# A minibinder against a plant FACT subunit

The target was a flowering-plant protein containing the N-terminal PH domain of the FACT complex subunit SSRP1/POB3.

Target sequence: MLCLVAMEIRGRKNPGQLKIFSGGILWKKQGGGKAVEVDKADIVGVTWMKVPKTNQLGVQIKDGLYYKFIGFRDQDVTSLTNYFQNTCGLTPAEKQLSVSGRNWGEVDLSGQ

Starting binder, 89 residues: DEEELRDMEEYAREFLEDIVREYLVAAIRRYRRNRRLRARLFEELLEILAEAFSEVYSEELIRRYPREFRRRFRRVFREIFEREVRRLQ

The predicted pose of the binder on its target:
């Protein structure tokens, strides 16, 4: 399975691609120059964040490292969640932006 | 670091453009013709969106430069907000 997703490095989005394998995950920067390989045994937690039009994946590593990947489609979320559950033994946490739960049609400015 | 702050600014712009298109068009449309309410909407949204952005962006950079973050984030959001107000008129 291949996902075209950016990795956030020092506050920058770095376009690239993420592949999953039976042994873990591998991300490669577009154009070369950086690759991140994570052994599944080193992953202690994963988190989905739903944002407009896309999803973000946070991967917590045993040694305290944390990787954030950006740009997943909803279908990718389903496929990767199955991978984490079935291959890594991890159930991803799911988070939403605080703004996504608001009823924007009920913003009342008259009482402020 | 100016380069880091500029990268944050571009990230914030992409984030805010998506949020406005996804969630905020109806609210802006409702208040666009009342200058006072439009200004209050801007200020209320600014606080909410700054908090939301901190959920998806590097907390370290925001924490390191909190005043610069708020100044740049406000500027970017004002540009996008005023563009939507003009588009909806």
């Amino acid at each position: 399975m291949l996902c075209l997703v950016a990795m956030e490095i020092r506050g920058r989005k770095n376009p690239g691609q993420l592949k999953i394998f039976s042994g873990g995950i591998l991300w490669k920067k577009q154009g070369g120059g950086k690759a991140v390989e994570v052994d599944k045994a080193d992953i202690v937690g994963v988190t989905w964040m739903k944002v407009p039009k896309t999803n973000q994946l946070g991967v917590q590593i045993k040694d305290g490292l944390y990787y954030k990947f950006i740009g997943f489609r909803d279908q990718d979320v389903t496929s990767l969640t199955n991978y984490f559950q079935n291959t890594c033994g991890l159930t991803p946490a799911e988070k939403q932006l605080s703004v996504s739960g608001r009823n924007w049609g009920e913003v009342d400015l008259s009482g402020q | 670091d100016e380069e880091e702050l500029r990268d944050m600014e571009e990230y914030a712009r992409e984030f805010l453009e998506d949020i406005v298109r996804e969630y905020l068009v109806a609210a802006i449309r409702r208040y666009r013709r009342n200058r006072r309410l439009r200004a209050r909407l801007f200020e209320e949204l600014l606080e909410i969106l700054a908090e939301a952005f901190s959920e998806v962006y590097s907390e370290e950079l925001i924490r390191r430069y909190p005043r610069e973050f708020r100044r740049r984030f406000r500027r970017v959001f004002r540009e996008i907000f005023e563009r939507e107000v003009r588009r909806l008129q």

The target site ran from a basic stretch around Arg10, Arg12 and Lys13, past Ile70, Pro52 and Leu97, to helical Trp104 and a loop bearing Leu109. The binder met it mainly with its first two helices.

All structures, and all gains, losses and ties, were computed rather than measured. Each round began from the best design so far, called the template.

## The central surface and its flanks

Round 1 made I19F in helix 1, where Ile19 touched target Pro52. The change had essentially no effect on predicted binding and was not kept. Phe19 also reached target Val99 and Trp104, but the wider contact brought no clear benefit.

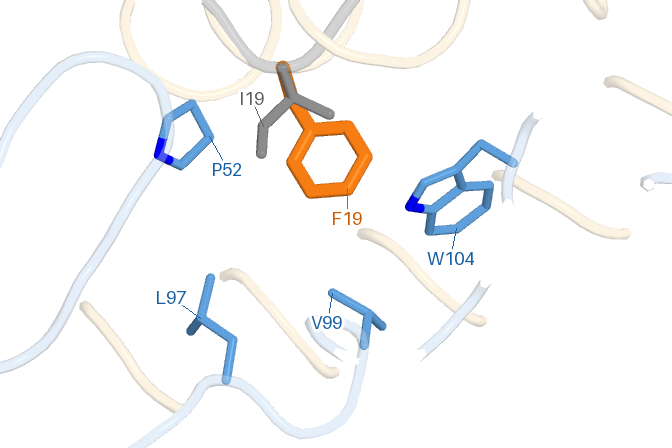
I19F (old side chain gray, new orange) beside target Pro52, Leu97, Val99 and Trp104 (blue). The close-ups each come from a single predicted structure, whose polar contacts are dashed; a bond that most other predictions lack is treated as absent in the text.

Round 2 tried Y11W+L37Y. Tyr11 in helix 1 lay against target Lys13 and Ile70, and Leu37 in helix 2 against target Leu109. The pair was predicted to make a better binder and became the template. Trp11 added target Glu8 and Gly11 to its contacts, while Tyr37 kept the same partner. The larger indole may have covered its patch more fully, though neither change was tested alone.

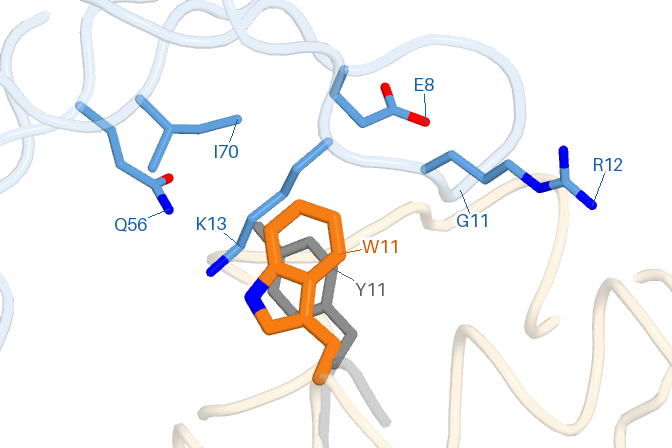
Y11W beside target Glu8, Gly11, Lys13 and Ile70.

## Helix 2 and its neighbors

Round 3 made E55Y in helix 2. Glu55 rested on target Leu97 and hydrogen-bonded to the backbone of target Ser98. Following the change, the modelled complex was far less stable, and the template stayed. No reliable pose emerged; possibly the ring was too bulky to sit so near the target backbone.

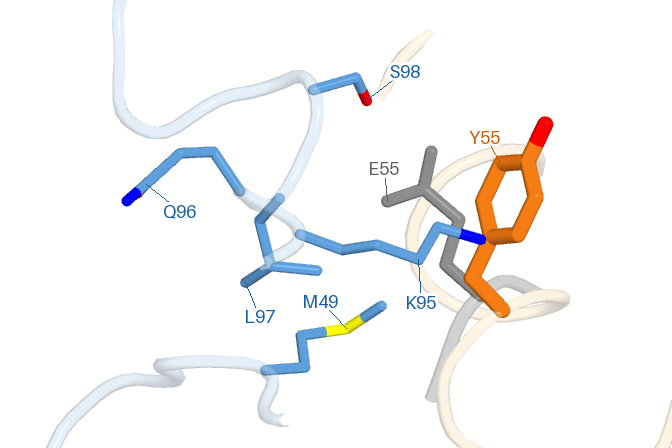
E55Y laid onto the earlier pose, near target Met49, Leu97 and Ser98.

Round 4 combined D7W+E55Q, replacing the same glutamate along with Asp7, which formed a salt bridge from helix 1 to target Arg12. The variant was predicted to bind better and was carried forward. Trp7 lay against that arginine, and Gln55 kept the backbone hydrogen bond while touching target Met49. Indoles pair well with arginine, and glutamine preserves glutamate's shape, so either could have helped.

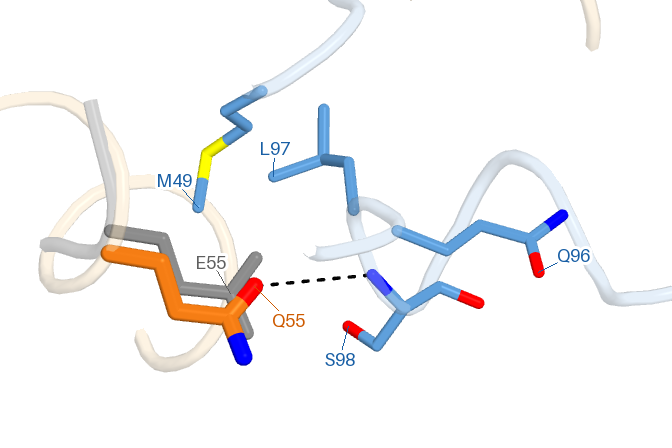
E55Q beside target Met49, Leu97 and Ser98.

Round 5 made I48V, shortening a helix 2 residue that touched target Trp104. The change was expected to leave the complex about as strong and was set aside. Val48 still reached the tryptophan, suggesting that the extra methyl group was dispensable.

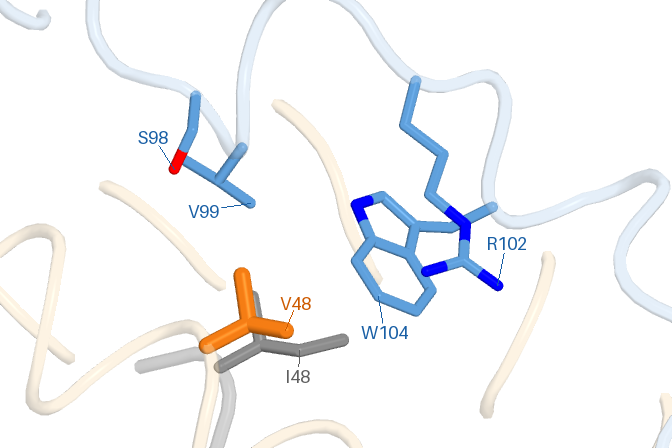
I48V beside target Val99, Arg102 and Trp104.

Round 6 tried L45F+Y57E. Leu45 contacted target Trp104; Tyr57, in the loop after helix 2, hydrogen-bonded to the backbone of target Gly11 and, through its own backbone, to target Lys68. The pair greatly weakened predicted binding and was dropped. The binder could not be placed with confidence, leaving crowding by Phe45 and loss of the tyrosine as possible causes.

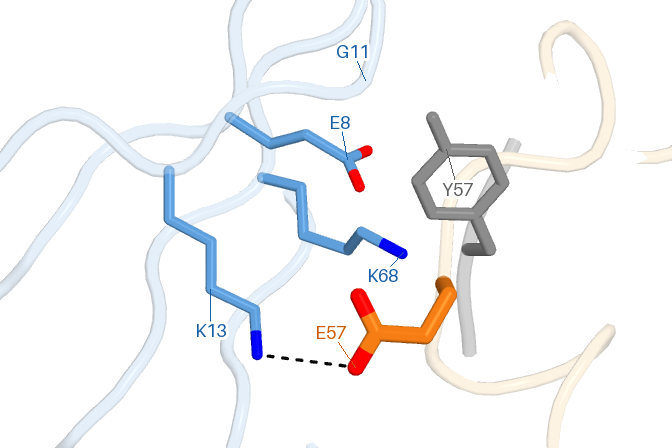
Y57E near target Glu8, Gly11 and Lys68.

Round 7 made Y23F+R40F. Tyr23 in helix 1 touched target Val99, Ser100 and Trp104. Arg40 in helix 2 lay along target Leu109 and Gln112, hydrogen-bonding to the latter's backbone. Against the template, the prediction was a poorer binder, so neither was kept. Phe23 retained only target Trp104, and Phe40 kept its neighbors without the hydrogen bond. Removing either polar group may have been costly.

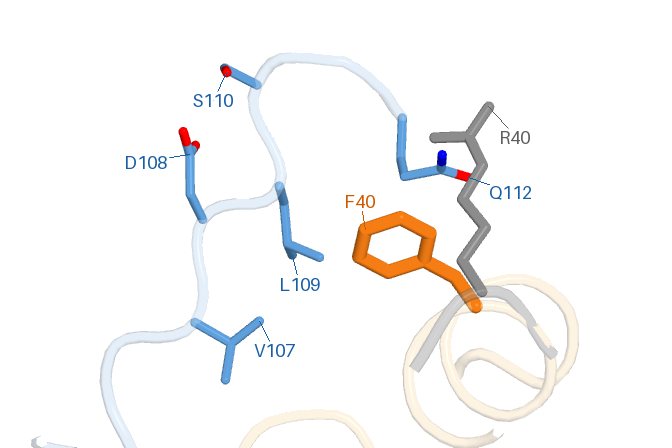
R40F beside target Leu109 and Gln112.

Round 8 tried E4S+Y57R. Glu4 in helix 1 formed a salt bridge with target Arg10, and Tyr57 linked target Gly11 and Lys68. The computed complex became much less stable, and the pair was discarded. There was no trustworthy pose to inspect. Together with round 6, this cast suspicion on replacing Tyr57, without isolating it.

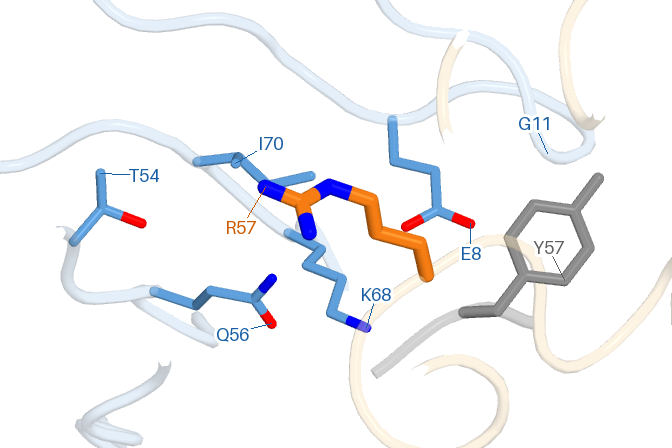
Y57R near target Glu8, Gly11 and Lys68.

## Helix 1 and the basic residues opposite

Round 9 made W11Y+D18N. Trp11 covered target Glu8, Gly11, Lys13 and Ile70, while Asp18 touched target Pro52 and formed a salt bridge with target Lys53. The variant was predicted to bind worse and was not kept. Tyr11 gained a hydrogen bond to target Gln56 but lost target Glu8 and Gly11, and neutral Asn18 lost the salt bridge. Either loss could explain the decline.

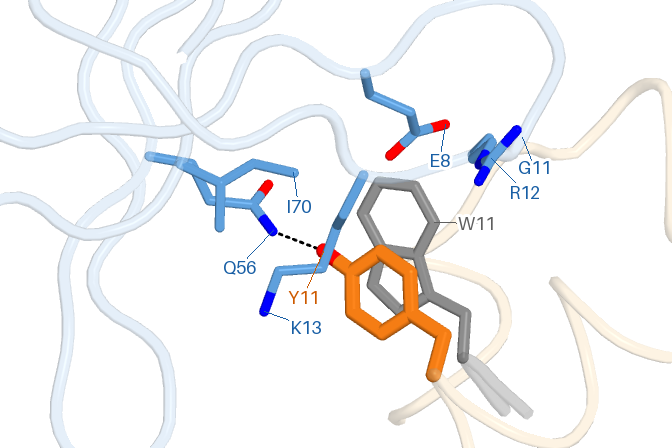
W11Y beside target Glu8, Lys13, Gln56 and Ile70.

Round 10 made D18R alone, reversing the charge that faced target Lys53. This was expected to weaken the complex severely, and Asp18 stayed. The binder's placement was uncertain, but trading a salt bridge for repulsion was a likely cause, consistent with round 9.

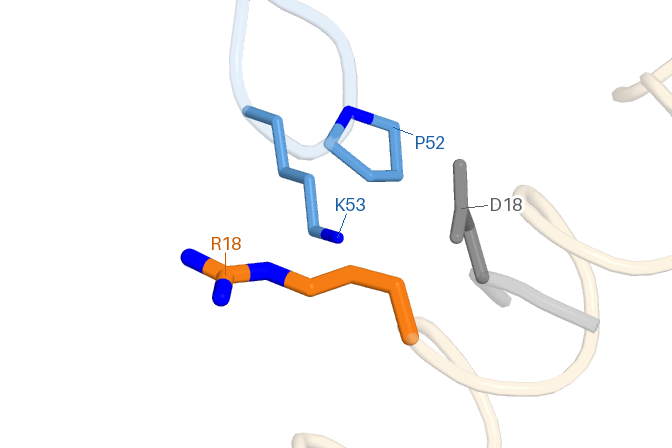
D18R near target Pro52 and Lys53.

Round 11 tried Y23Q+L61V. Tyr23 touched target Val99, Ser100 and Trp104, and Leu61 in helix 3 touched target Arg10. The pair improved predicted binding and became the template. Gln23 both rested on target Trp104 and hydrogen-bonded to it, while Val61 kept its partner. An amide can accept a hydrogen bond from the indole NH, which may have helped, although the two changes were not separated.

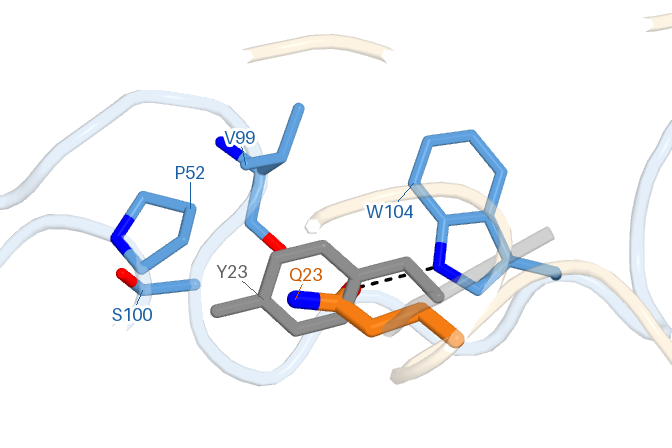
Y23Q beside target Val99, Ser100 and Trp104.

Round 12 made E4F+E14D, replacing glutamates that formed salt bridges with target Arg10 and Lys13, respectively. The result was predicted to be a poorer binder than the template and was dropped. Phe4 only grazed the arginine, and Asp14 made no lasting contact. Aspartate kept the charge but apparently lacked the reach.

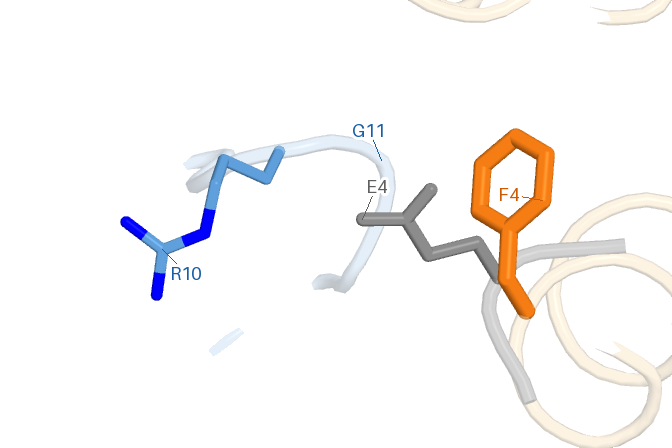
E4F beside target Arg10 and Gly11.

## The rim and the Trp104 to Leu109 segment of the target

Round 13 made S54R in helix 2, where Ser54 had no consistent target contact. Afterward the modelled complex was far less stable, so serine stayed. Arg54 merely brushed target Lys68, and the binder shifted, losing contacts with target Glu8, Arg10 and Arg12. Added bulk or positive charge near the lysine may have displaced it.

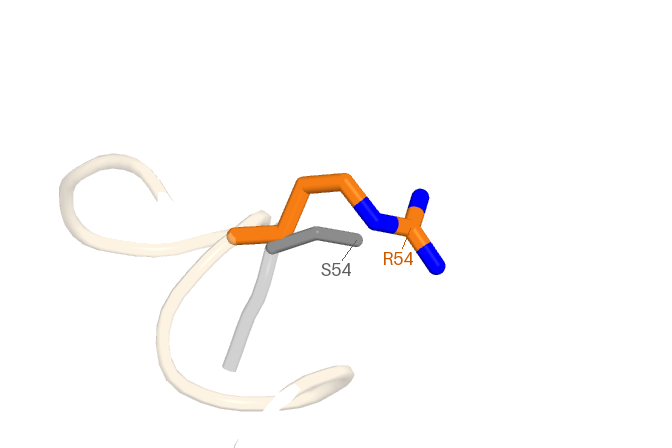
S54R, with no target residue close enough to be drawn.

Round 14 tried E22L+R40K. Glu22 in helix 1 touched target Pro52; Arg40 lay on target Leu109 and now hydrogen-bonded to the backbone of target Asp108. The variant was predicted to bind far worse and was discarded. Leu22 had no steady partner, and Lys40 touched target Val107 and Leu109 without that hydrogen bond. Charge alone may not have substituted for arginine, though E22L could also have been responsible.

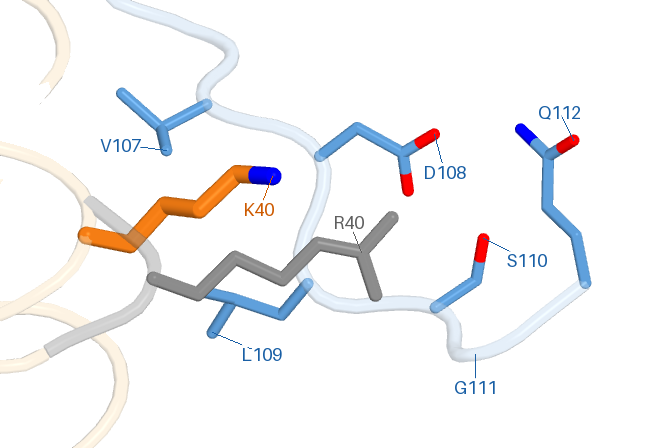
R40K beside target Val107, Asp108 and Leu109.

Round 15 made W7E+Y37R at opposite ends of the interface. Trp7 lay on target Arg12, and Tyr37 on target Leu109 and Gln112. The pair was expected to weaken the complex greatly and was not kept. No dependable pose was obtained. Replacing both rings with charged groups may have loosened both ends, despite the arginines available to Glu7.

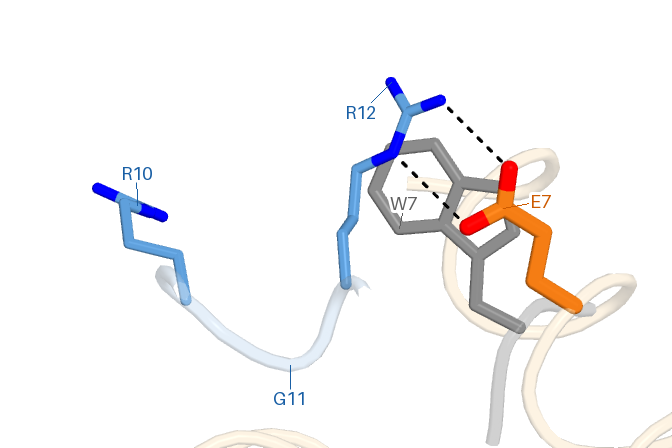
W7E near target Arg10, Gly11 and Arg12.

Round 16 tried Q23W+R40Y, replacing residues that hydrogen-bonded to target Trp104 and the backbone of target Asp108. The pair sharply weakened predicted binding, and the template stood. Trp23 touched target Pro52, Val99 and Trp104, and Tyr40 touched target Leu109 and Gln112, but both hydrogen bonds were gone. Extra aromatic surface apparently did not compensate.

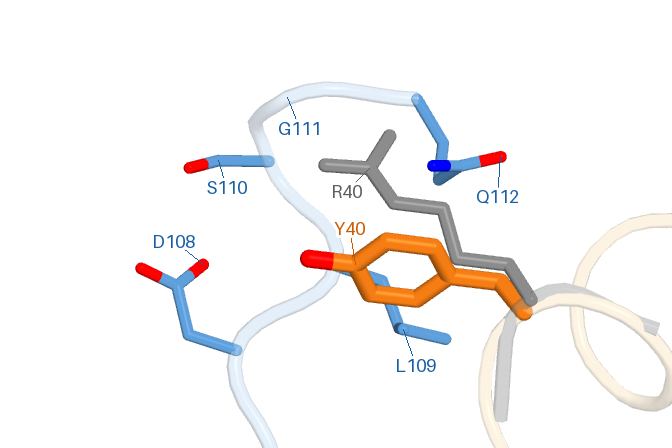
R40Y beside target Asp108, Leu109 and Gln112.

Round 17 made A27V in helix 1, where Ala27 touched target Trp104. It was predicted to give a better binder and became the template. Val27 itself scarcely met the tryptophan, so local contacts did not explain the gain. Farther away, binder Asp1, Glu4 and Trp7 gained contacts with target Arg10.

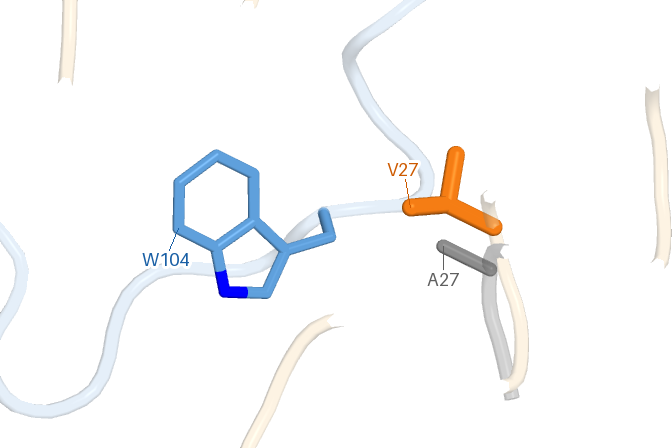
A27V beside target Trp104.

Round 18 tried R36K+Y37L in helix 2. Arg36 had no regular target contact, and Tyr37 rested on target Leu109. The modelled complex was about equally stable, and the template stayed. Lys36 remained unengaged and Leu37 kept the same partner, suggesting that this contact did not require a ring.

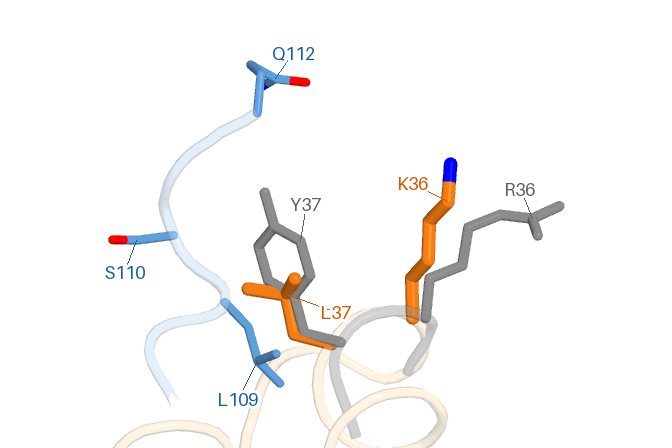
R36K+Y37L near target Leu109, Ser110 and Gln112.

## The middle of helix 1

Round 19 made W11Y+I19V. Trp11 spanned target Glu8, Gly11, Lys13 and Ile70, and Ile19 touched target Pro52. The variant was predicted to bind much worse and was dropped. Tyr11 again traded target Glu8 and Gly11 for a hydrogen bond to target Gln56, while Val19 hardly reached the proline. Contacts with target Arg10 were also lost, so the smaller side chains may have seated the helix less well.

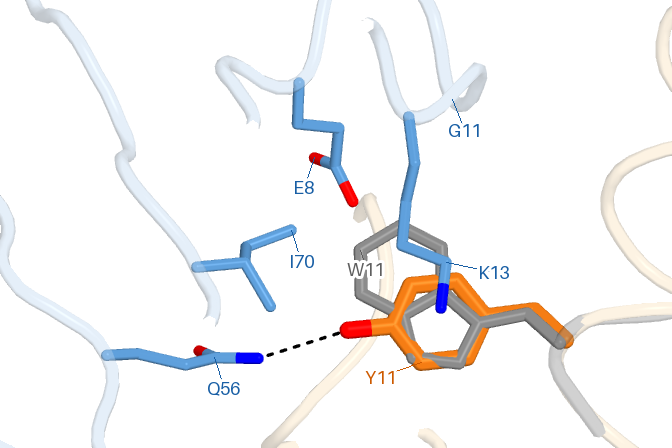
W11Y beside target Glu8, Gly11, Gln56 and Ile70.

## The whole interface

The best design came from round 17 and carried D7W+Y11W+Y23Q+A27V+L37Y+E55Q+L61V. It was predicted to bind far better than the start, with a confidently modelled interface.

Final sequence: DEEELRWMEEWAREFLEDIVREQLVAVIRRYRRNRRYRARLFEELLEILAEAFSQVYSEEVIRRYPREFRRRFRRVFREIFEREVRRLQ

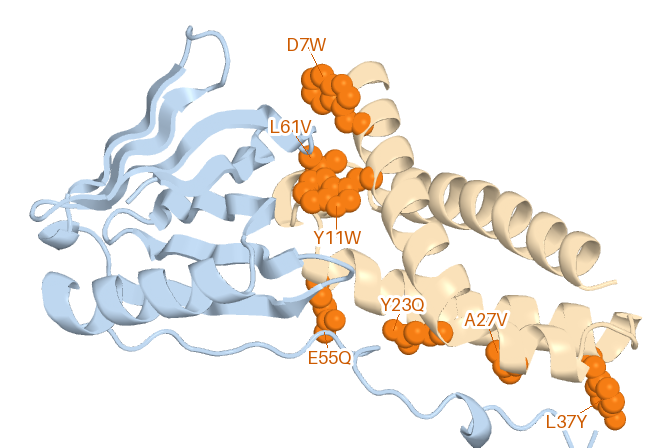
The final complex, with the target pale blue, the binder pale orange and side chains that differ from the start as orange spheres.

Along helix 1, the predictions favored tryptophans at binder positions 7 and 11, with Glu4, Glu14 and Asp18 facing target Arg10, Lys13 and Lys53. Near target Trp104 they favored hydrogen-bonding Gln23 and valine at 27. They also favored binder Arg40, Gln55 and Tyr57, all able to hydrogen-bond to the target backbone. Most of these preferences rested on paired changes and remained inferences.

Some hydrophobic contacts were tolerant: binder position 19 accepted phenylalanine, 37 leucine and 48 valine. The clearest things to avoid, each tested alone, were arginine at 18 or 54 and tyrosine at 55. More broadly, the predictions favored keeping salt bridges to the target's lysines and well-placed hydrogen bonds over simply adding contact area.